Substitutions in a nanobody against the sulfur relay protein TusB/DsrH

A lysine projects from a loop of TusB/DsrH, a sulfur relay protein of the Pasteurellaceae, and meets both CDR1 and CDR2 of the starting nanobody. Every structure and binding effect described here is inferred by computation, not observed in an experiment.

Target sequence: MLYTLSKAQYDKQELTTLLAQLQPTDALLLWQDGVLQAVKNPQLFTNRENVVALAQDLQARNLTTTVKTISLEQAVKLTEAFYPQMSL

Starting nanobody: QWQLVESGGGLVQAGGSLRLSCTASGFTISNVDSAWYRQTAGNEREWVAFIFSNTLPFYAKSVKGRFTISRDNAKNTVYLQMNSLKPEDTAVYYCATETWDGGGTFYEHWGQGTPVTVSS

Co-folded model of the target and the binder:
């Protein structure tokens, strides 16, 4: 399954619950305003192999992160490989 | 300077298995994202399998469950294990690396290709 975060704000408890349920065969993509979560709550996303952030959205907001960043081309491959998708 | 060398291609019967190798030189394979593509005559290259530098693997729908991408950092090598091969898997297989420089530039590097033929 592909989970996406696109909003600037989330309930931290809901994020923690999602991350606890994330299977190794799932992926979590932070994009649009969702990339702010990698900066606001870095401890939630660090050391997770299946969590990625769209580099273009970080660059547009002048943000940096230790979360794995991916290009738009890589994100397209991700959306083709993981489904169904669930926006949060 | 950067080199990718594929090996392991050949002729195999349908239902058989084959393991492709892609050895990198001039750079460290664990620092980049790696992929396998394939191309049949007269068609564009199609993406087959991908492994992020942080080890997340994922696959095109046509090969999911049959192919496995992996990386051996000590040998600086990426592998594609191909099981349950079908005649439609016949193609030239290419190893590629992909990286993002943080300044908005996407870089690709490609190997020479290794032909795979699956006979019926």
């Amino acid at each position: 399954m592909l989970y996406t975060l696109s909003k600037a704000q989330y309930d931290k408890q809901e994020l923690t619950t999602l991350l606890a349920q994330l299977q190794p065969t799932d992926a979590l993509l932070l994009w649009q305003d969702g990339v702010l979560q990698a900066v606001k709550n870095p401890q939630l996303f660090t050391n997770r192999e299946n969590v990625v952030a769209l580099a273009q959205d970080l660059q547009a907001r002048n943000l940096t992160t230790t979360v794995k960043t991916i290009s738009l081309e890589q994100a397209v491959k991700l959306t083709e490989a993981f489904y169904p998708q669930m926006s949060l | 300077q950067w080199q990718l060398v594929e090996s392991g291609g050949g002729l195999v019967q349908a239902g058989g298995s084959l393991r492709l190798s892609c050895t990198a030189s001039g750079f460290t394979i664990s620092n980049v994202d790696s992929a396998w593509y394939r191309q049949t005559a007269g068609n564009e290259r199609e993406w087959v399998a991908f492994i992020f530098s942080n080890t997340l693997p994922f696959y095109a729908k046509s090969v999911k469950g049959r192919f496995t991408i992996s990386r051996d950092n000590a040998k600086n090598t990426v592998y594609l294990q191909m099981n349950s091969l079908k005649p439609e898997d016949t193609a030239v297989y290419y190893c590629a690396t992909e990286t993002w420089d943080g300044g908005g530039t996407f870089y690709e590097h490609w190997g020479q290709g290794t032909p795979v033929t699956v006979s019926s």

Numbering is sequential along each chain and follows no antibody scheme. That lysine, target Lys68, forms a salt bridge with binder Asp33, hydrogen-bonds to binder Ser53 and lies against binder Phe52 and Asn54. Nearby, binder Trp47, Phe50 and Phe58 cover a target helix bearing Gln74, Lys77, Leu78 and Ala81. Each mutant is built on the running best, initially the starting nanobody, and compared with it.

1. Upon F52R+N54T+E98D, the complex is predicted to form far less readily. Beforehand, binder Phe52 rests on target Val52, Lys68, Ile70 and Gln74, binder Asn54 hydrogen-bonds to the backbone of target Glu49, and binder Glu98 grazes the helix. The mutant cannot be placed reliably. Arginine may suit a partly nonpolar patch beside a lysine poorly, but the three effects cannot be separated.

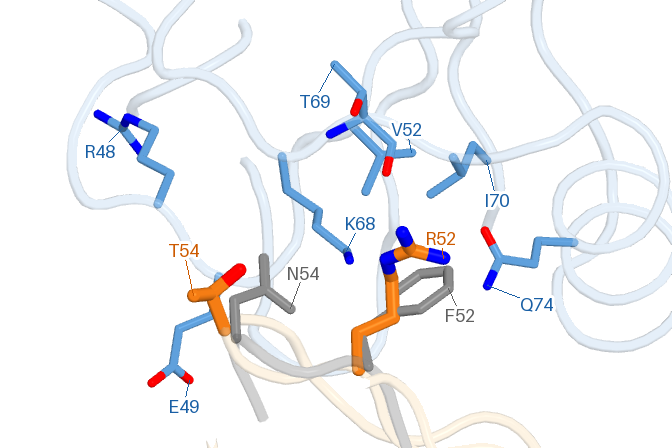
F52R and N54T, laid onto the earlier pose near target Glu49, Lys68 and Ile70, with old side chains gray, new ones orange and target residues blue. The close-ups each come from a single predicted structure, whose polar contacts are dashed; only those that persist from model to model count as bonds in the text.

2. Taken on its own, T55G appears to favor binding in the model. Thr55 in CDR2 hydrogen-bonds to target Glu49, whereas glycine makes no lasting contact. The contacts do not explain the gain, though glycine may let the loop turn with less strain. This mutant becomes the running best.

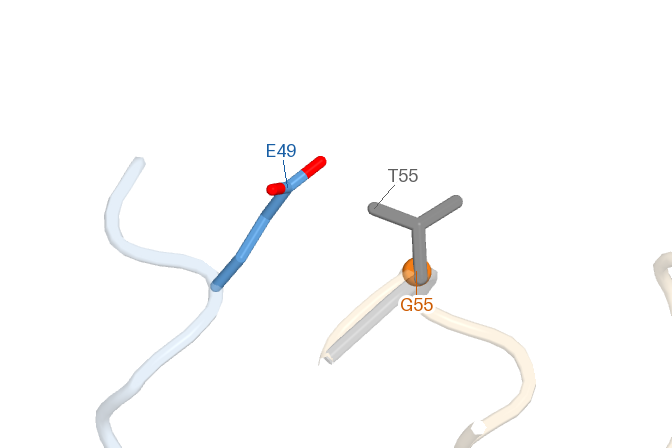
T55G beside target Glu49.

3. For D33N+L56V+G103M, the predicted consequence is much weaker binding. In the running best, binder Asp33 pairs with target Lys68, binder Leu56 lies against target Glu49, Asn50 and Phe82, and binder Gly103 skims target Gln59. No dependable pose emerges for the mutant. Losing the aspartate's charge is a plausible cause, although the shorter valine or bulkier methionine could contribute.

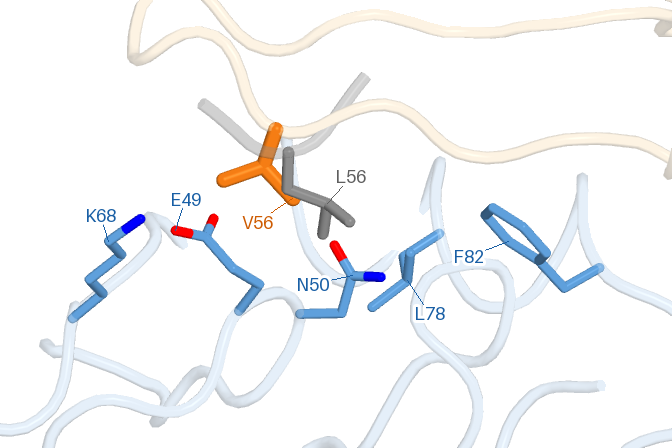
L56V among target Glu49, Asn50 and Phe82.

4. Upon W100S, the modelled complex forms less readily. Trp100 in CDR3 leans on target Ala55, while serine finds no steady partner, and binder Glu98 now sits near the similarly charged target Glu73. The broad indole ring probably supplies packing that a small polar side chain cannot replace, and tryptophan stays.

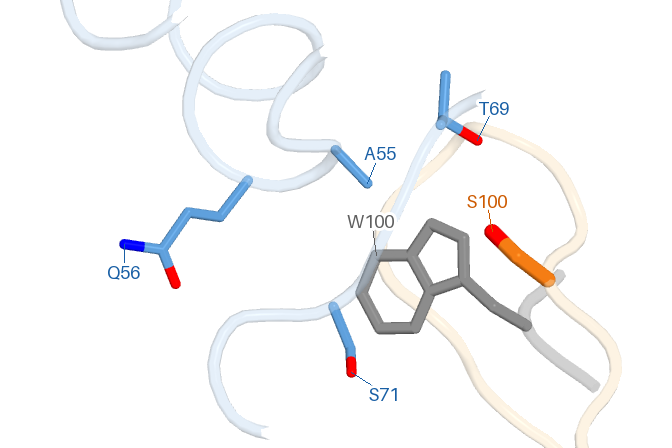
W100S near target Ala55 and Ser71.

5. Taken together, N54T+G103N+F106L is predicted to favor binding. Like asparagine, binder Thr54 hydrogen-bonds to the backbone of target Glu49 and rests against that residue and target Lys68. In CDR3, position 103 still only skims target Gln59, and Leu106 grazes target Glu73, where phenylalanine also grazed target Ser71. Such similar contacts leave the gain unexplained, and all three substitutions enter the running best.

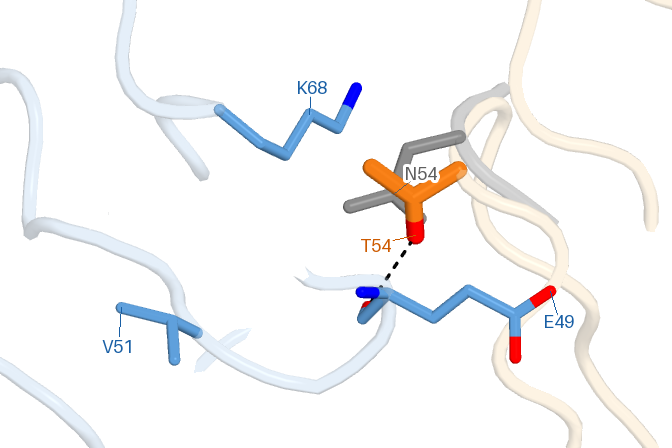
N54T with target Glu49, Val51 and Lys68.

6. With D33R, computed binding worsens sharply. Asp33 in CDR1 makes the salt bridge to target Lys68 and a hydrogen bond to target Gln74, and the mutant has no trustworthy placement. The likely reason is that a long cation now faces the lysine in place of a compact anion.

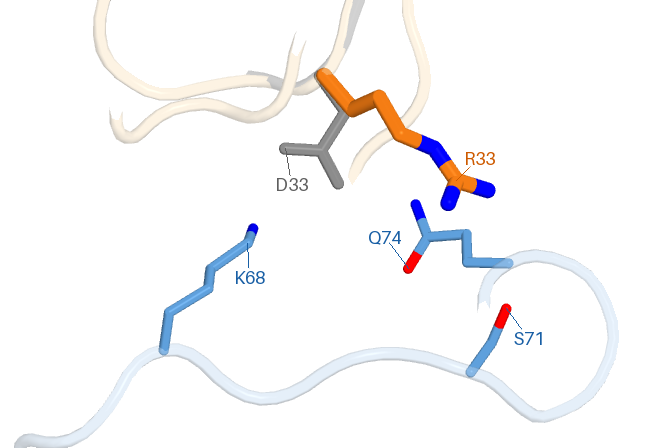
D33R, laid onto the earlier pose beside target Lys68, Ser71 and Gln74.

7. Upon F52L, the complex is expected to form more readily. Phe52 in CDR2 touches target Val52, Lys68, Ile70, Gln74 and Leu78, of which leucine keeps only Ile70. A backbone hydrogen bond from binder Gly102 to target Gln59 also disappears. These losses do not account for the improvement, but a smaller nonpolar side chain may fit more comfortably. Leu52 is carried forward.

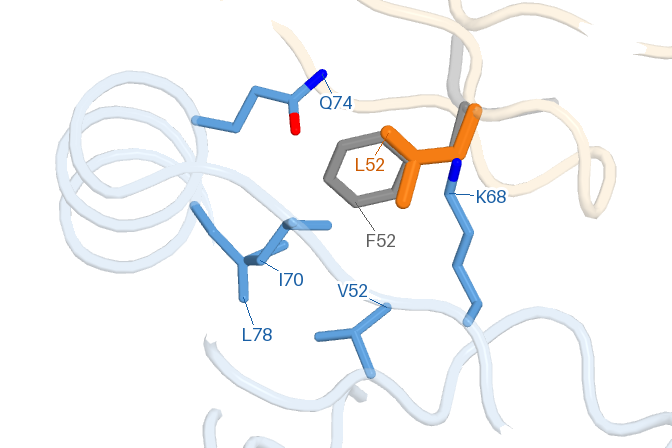
F52L among target Val52, Lys68, Ile70, Gln74 and Leu78.

8. By itself, Y59T appears binding-neutral in the prediction. Tyrosine and threonine at this CDR2 position both merely brush target Ala81, so the ring probably contributes little to the interface. The running best keeps Tyr59.

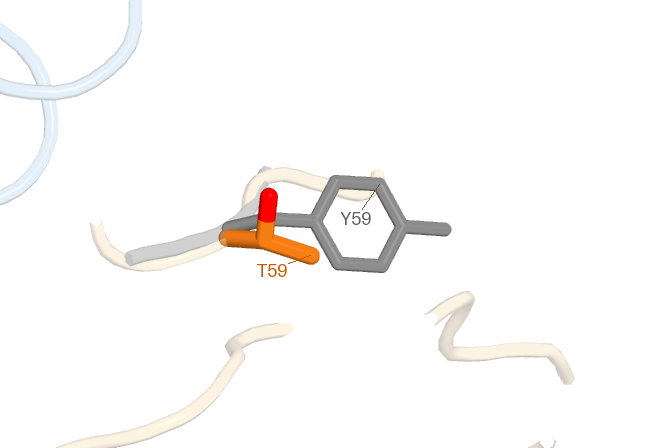
Y59T, with no target residue near enough to draw.

9. The predicted consequence of L52E+T54H+G55N is far poorer binding. Before the change, binder Leu52 contacts target Ile70, binder Thr54 holds the backbone of target Glu49, and binder Gly55 just reaches that glutamate. Afterward the pose is uncertain. Placing a carboxylate against isoleucine could be costly because it must shed water, but the other CDR2 substitutions may share the blame.

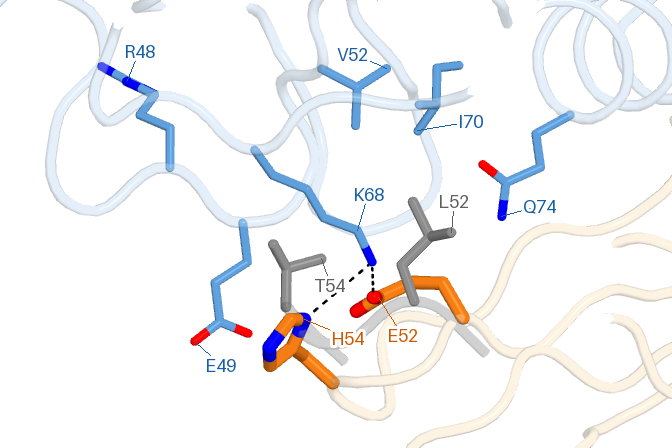
T54H and L52E near target Glu49, Lys68 and Ile70.

10. Upon F58Q, the computed complex forms far less readily. Phe58 in CDR2 spans target Lys77, Leu78, Ala81 and Phe82, and with glutamine no convincing pose remains. This surface is largely hydrocarbon, including the stem of the lysine, so a flexible polar amide is presumably a poor replacement for the ring.

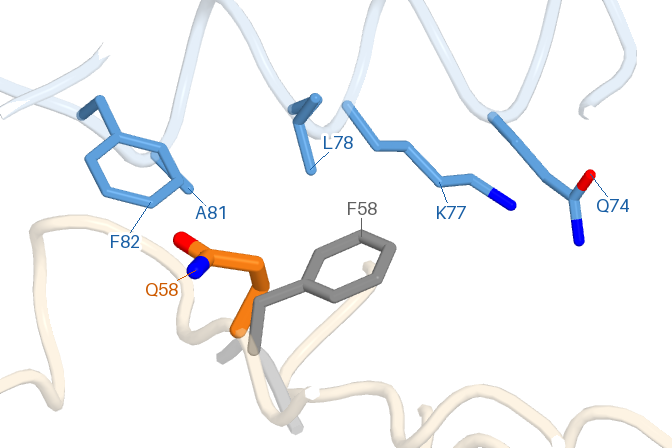
F58Q facing target Lys77, Leu78, Ala81 and Phe82.

11. Taken on its own, S53W is predicted to disfavor binding strongly. Ser53 in CDR2 hydrogen-bonds to target Lys68, whereas tryptophan only lies against it. The lysine seems better served by a small hydroxyl partner, and the large ring may also crowd it.

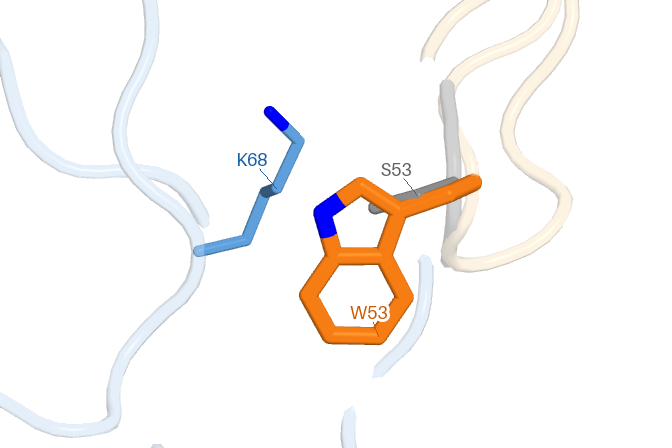
S53W beside target Lys68.

12. In the case of D33E+P57V+E98Y, modelled binding worsens greatly. In the running best, binder Asp33 engages target Lys68 and Gln74, binder Pro57 grazes target Phe82, and binder Glu98 hydrogen-bonds to target Gln74 while lying near target Glu73. The mutant cannot be positioned with confidence. Keeping a negative charge at binder position 33 is not enough here, though the longer glutamate cannot be blamed alone.

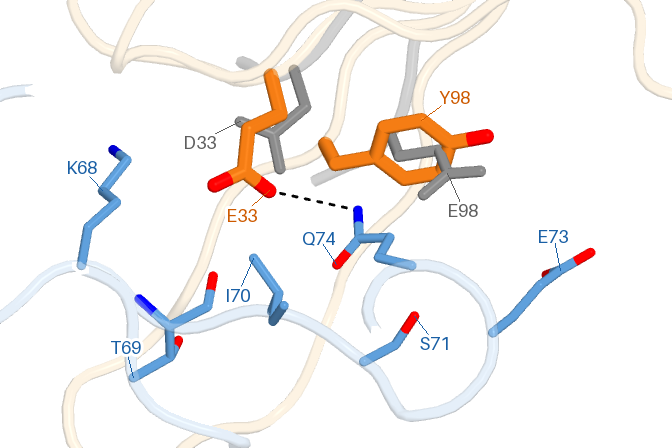
D33E and E98Y near target Lys68, Glu73 and Gln74.

13. Upon N31T, the complex is predicted to form about as readily as before. Neither side chain at this CDR1 position keeps in contact with the target, which probably explains the indifference. The running best retains Asn31.

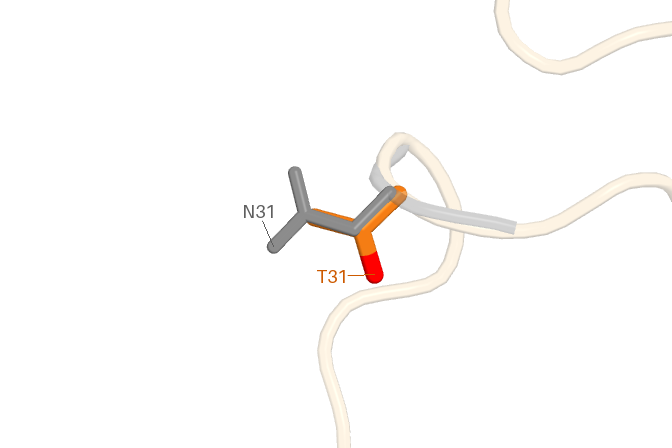
N31T, with no target residue within drawing range.

14. On its own, L52I appears to disfavor binding in the model. Binder Leu52 rests on target Ile70, while isoleucine touches target Lys68 instead. Binder Glu108 is no longer close to the like charge of target Glu73, yet the net effect is a loss. Because the side chains are isomers, shape is the likely cause: isoleucine branches nearer the backbone. Leucine stays.

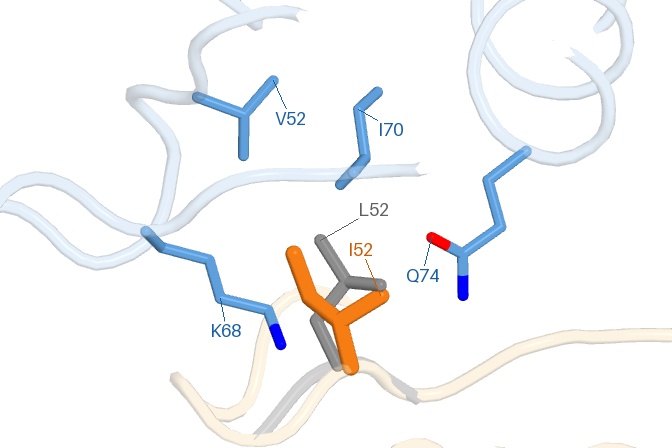
L52I among target Val52, Lys68, Ile70 and Gln74.

15. With F50Y, predicted binding holds about level. Either ring at this CDR2 position lies against target Gln74 and Lys77, suggesting that the added hydroxyl is accommodated without doing useful work. The running best keeps Phe50.

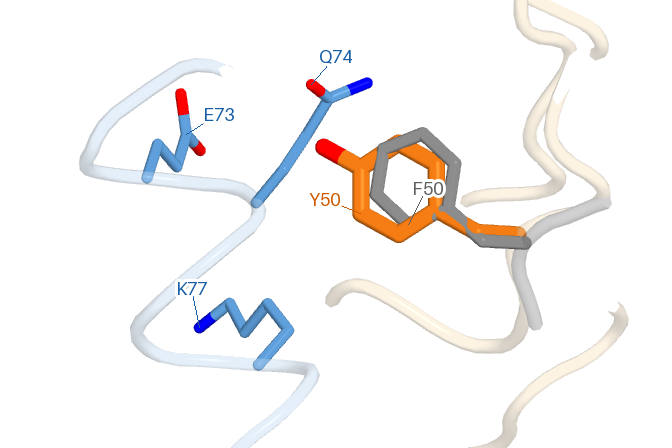
F50Y beside target Glu73, Gln74 and Lys77.

16. Upon T54Y, the modelled complex forms less readily. Binder Tyr54 still touches target Lys68, but it gives up threonine's packing and backbone hydrogen bond at target Glu49 and bonds to the backbone of target Thr66 instead. A short polar side chain, as in threonine or asparagine, seems better matched to this spot. Thr54 remains.

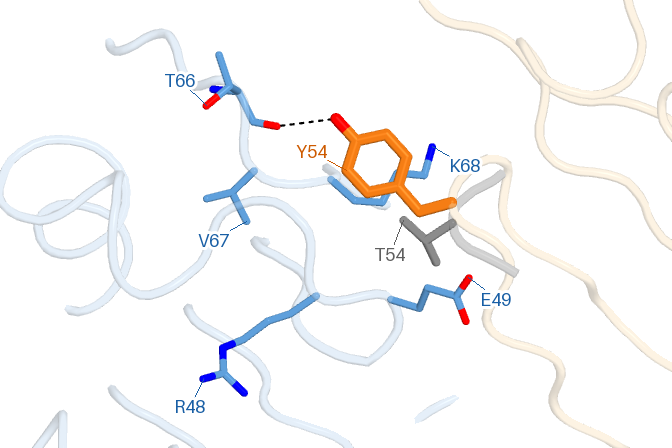
T54Y near target Glu49, Thr66 and Lys68.

17. Taken alone, P57R is computed to be roughly binding-neutral. Proline and arginine at this CDR2 position both make only glancing contact with target Phe82. Binder Leu52 loses its packing against target Ile70, as does binder Leu56 against target Phe82, and the contacts do not show why this costs so little. The substitution is not kept.

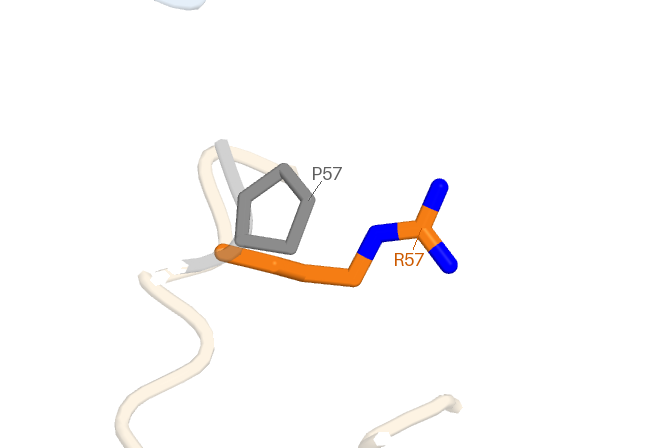
P57R, with no target residue close enough to show.

18. For F50H+T54Y+L56R, the expected consequence is much worse binding. Beforehand, binder Phe50 covers target Gln74 and Lys77, binder Thr54 holds target Glu49, and binder Leu56 meets target Glu49, Asn50 and Phe82. The mutant yields no reliable pose. T54Y alone is less damaging, so a more polar ring at position 50, a charge at 56, or both probably add to the loss.

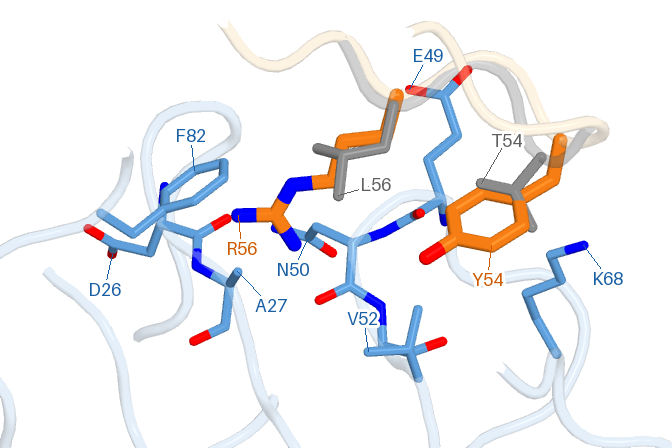
L56R and T54Y, laid onto the earlier pose near target Glu49, Asn50, Lys68 and Phe82.

The best design overall is mutant 7, which carries F52L+N54T+T55G+G103N+F106L. It is predicted to bind far better than the starting nanobody, and its interface is modelled with confidence.

Final sequence: QWQLVESGGGLVQAGGSLRLSCTASGFTISNVDSAWYRQTAGNEREWVAFILSTGLPFYAKSVKGRFTISRDNAKNTVYLQMNSLKPEDTAVYYCATETWDGNGTLYEHWGQGTPVTVSS

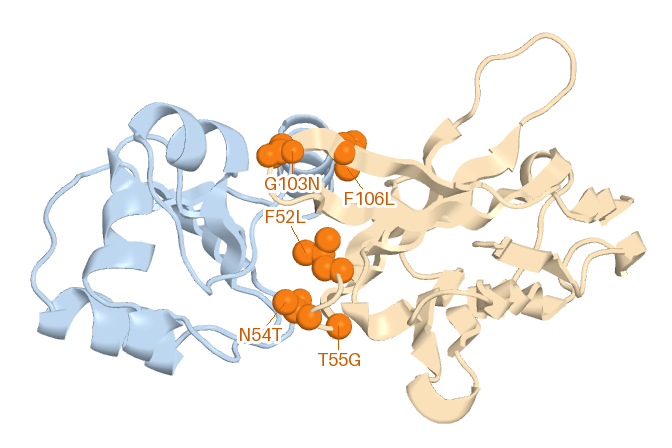
The whole final complex, with the target pale blue, the binder pale orange and side chains that differ from the start as orange spheres.

The predictions favor a binder that meets target Lys68 with short polar side chains: aspartate at position 33 for the salt bridge, serine at 53 for a hydrogen bond, and a residue such as threonine at 54, which also reaches the backbone of target Glu49. Around these they favor nonpolar packing, with binder Phe58 on the patch from target Lys77 to Phe82, phenylalanine or tyrosine at binder position 50, and tryptophan at 100. Leucine fares better than phenylalanine or isoleucine at binder position 52, and glycine better than threonine at 55. Binder Leu56, Asn103 and Leu106 belong to the best design, though their individual contributions are untested.

The predictions argue against a positive charge at binder position 33, bulky rings at 53 or 54, and smaller polar replacements for the rings at 58 or 100. Charges at binder positions 52 and 56 are also suspect, although that evidence comes only from combined substitutions. Binder positions 31, 57 and 59 lie at or beyond the edge of the interface, and the single substitutions tried there leave predicted binding about the same.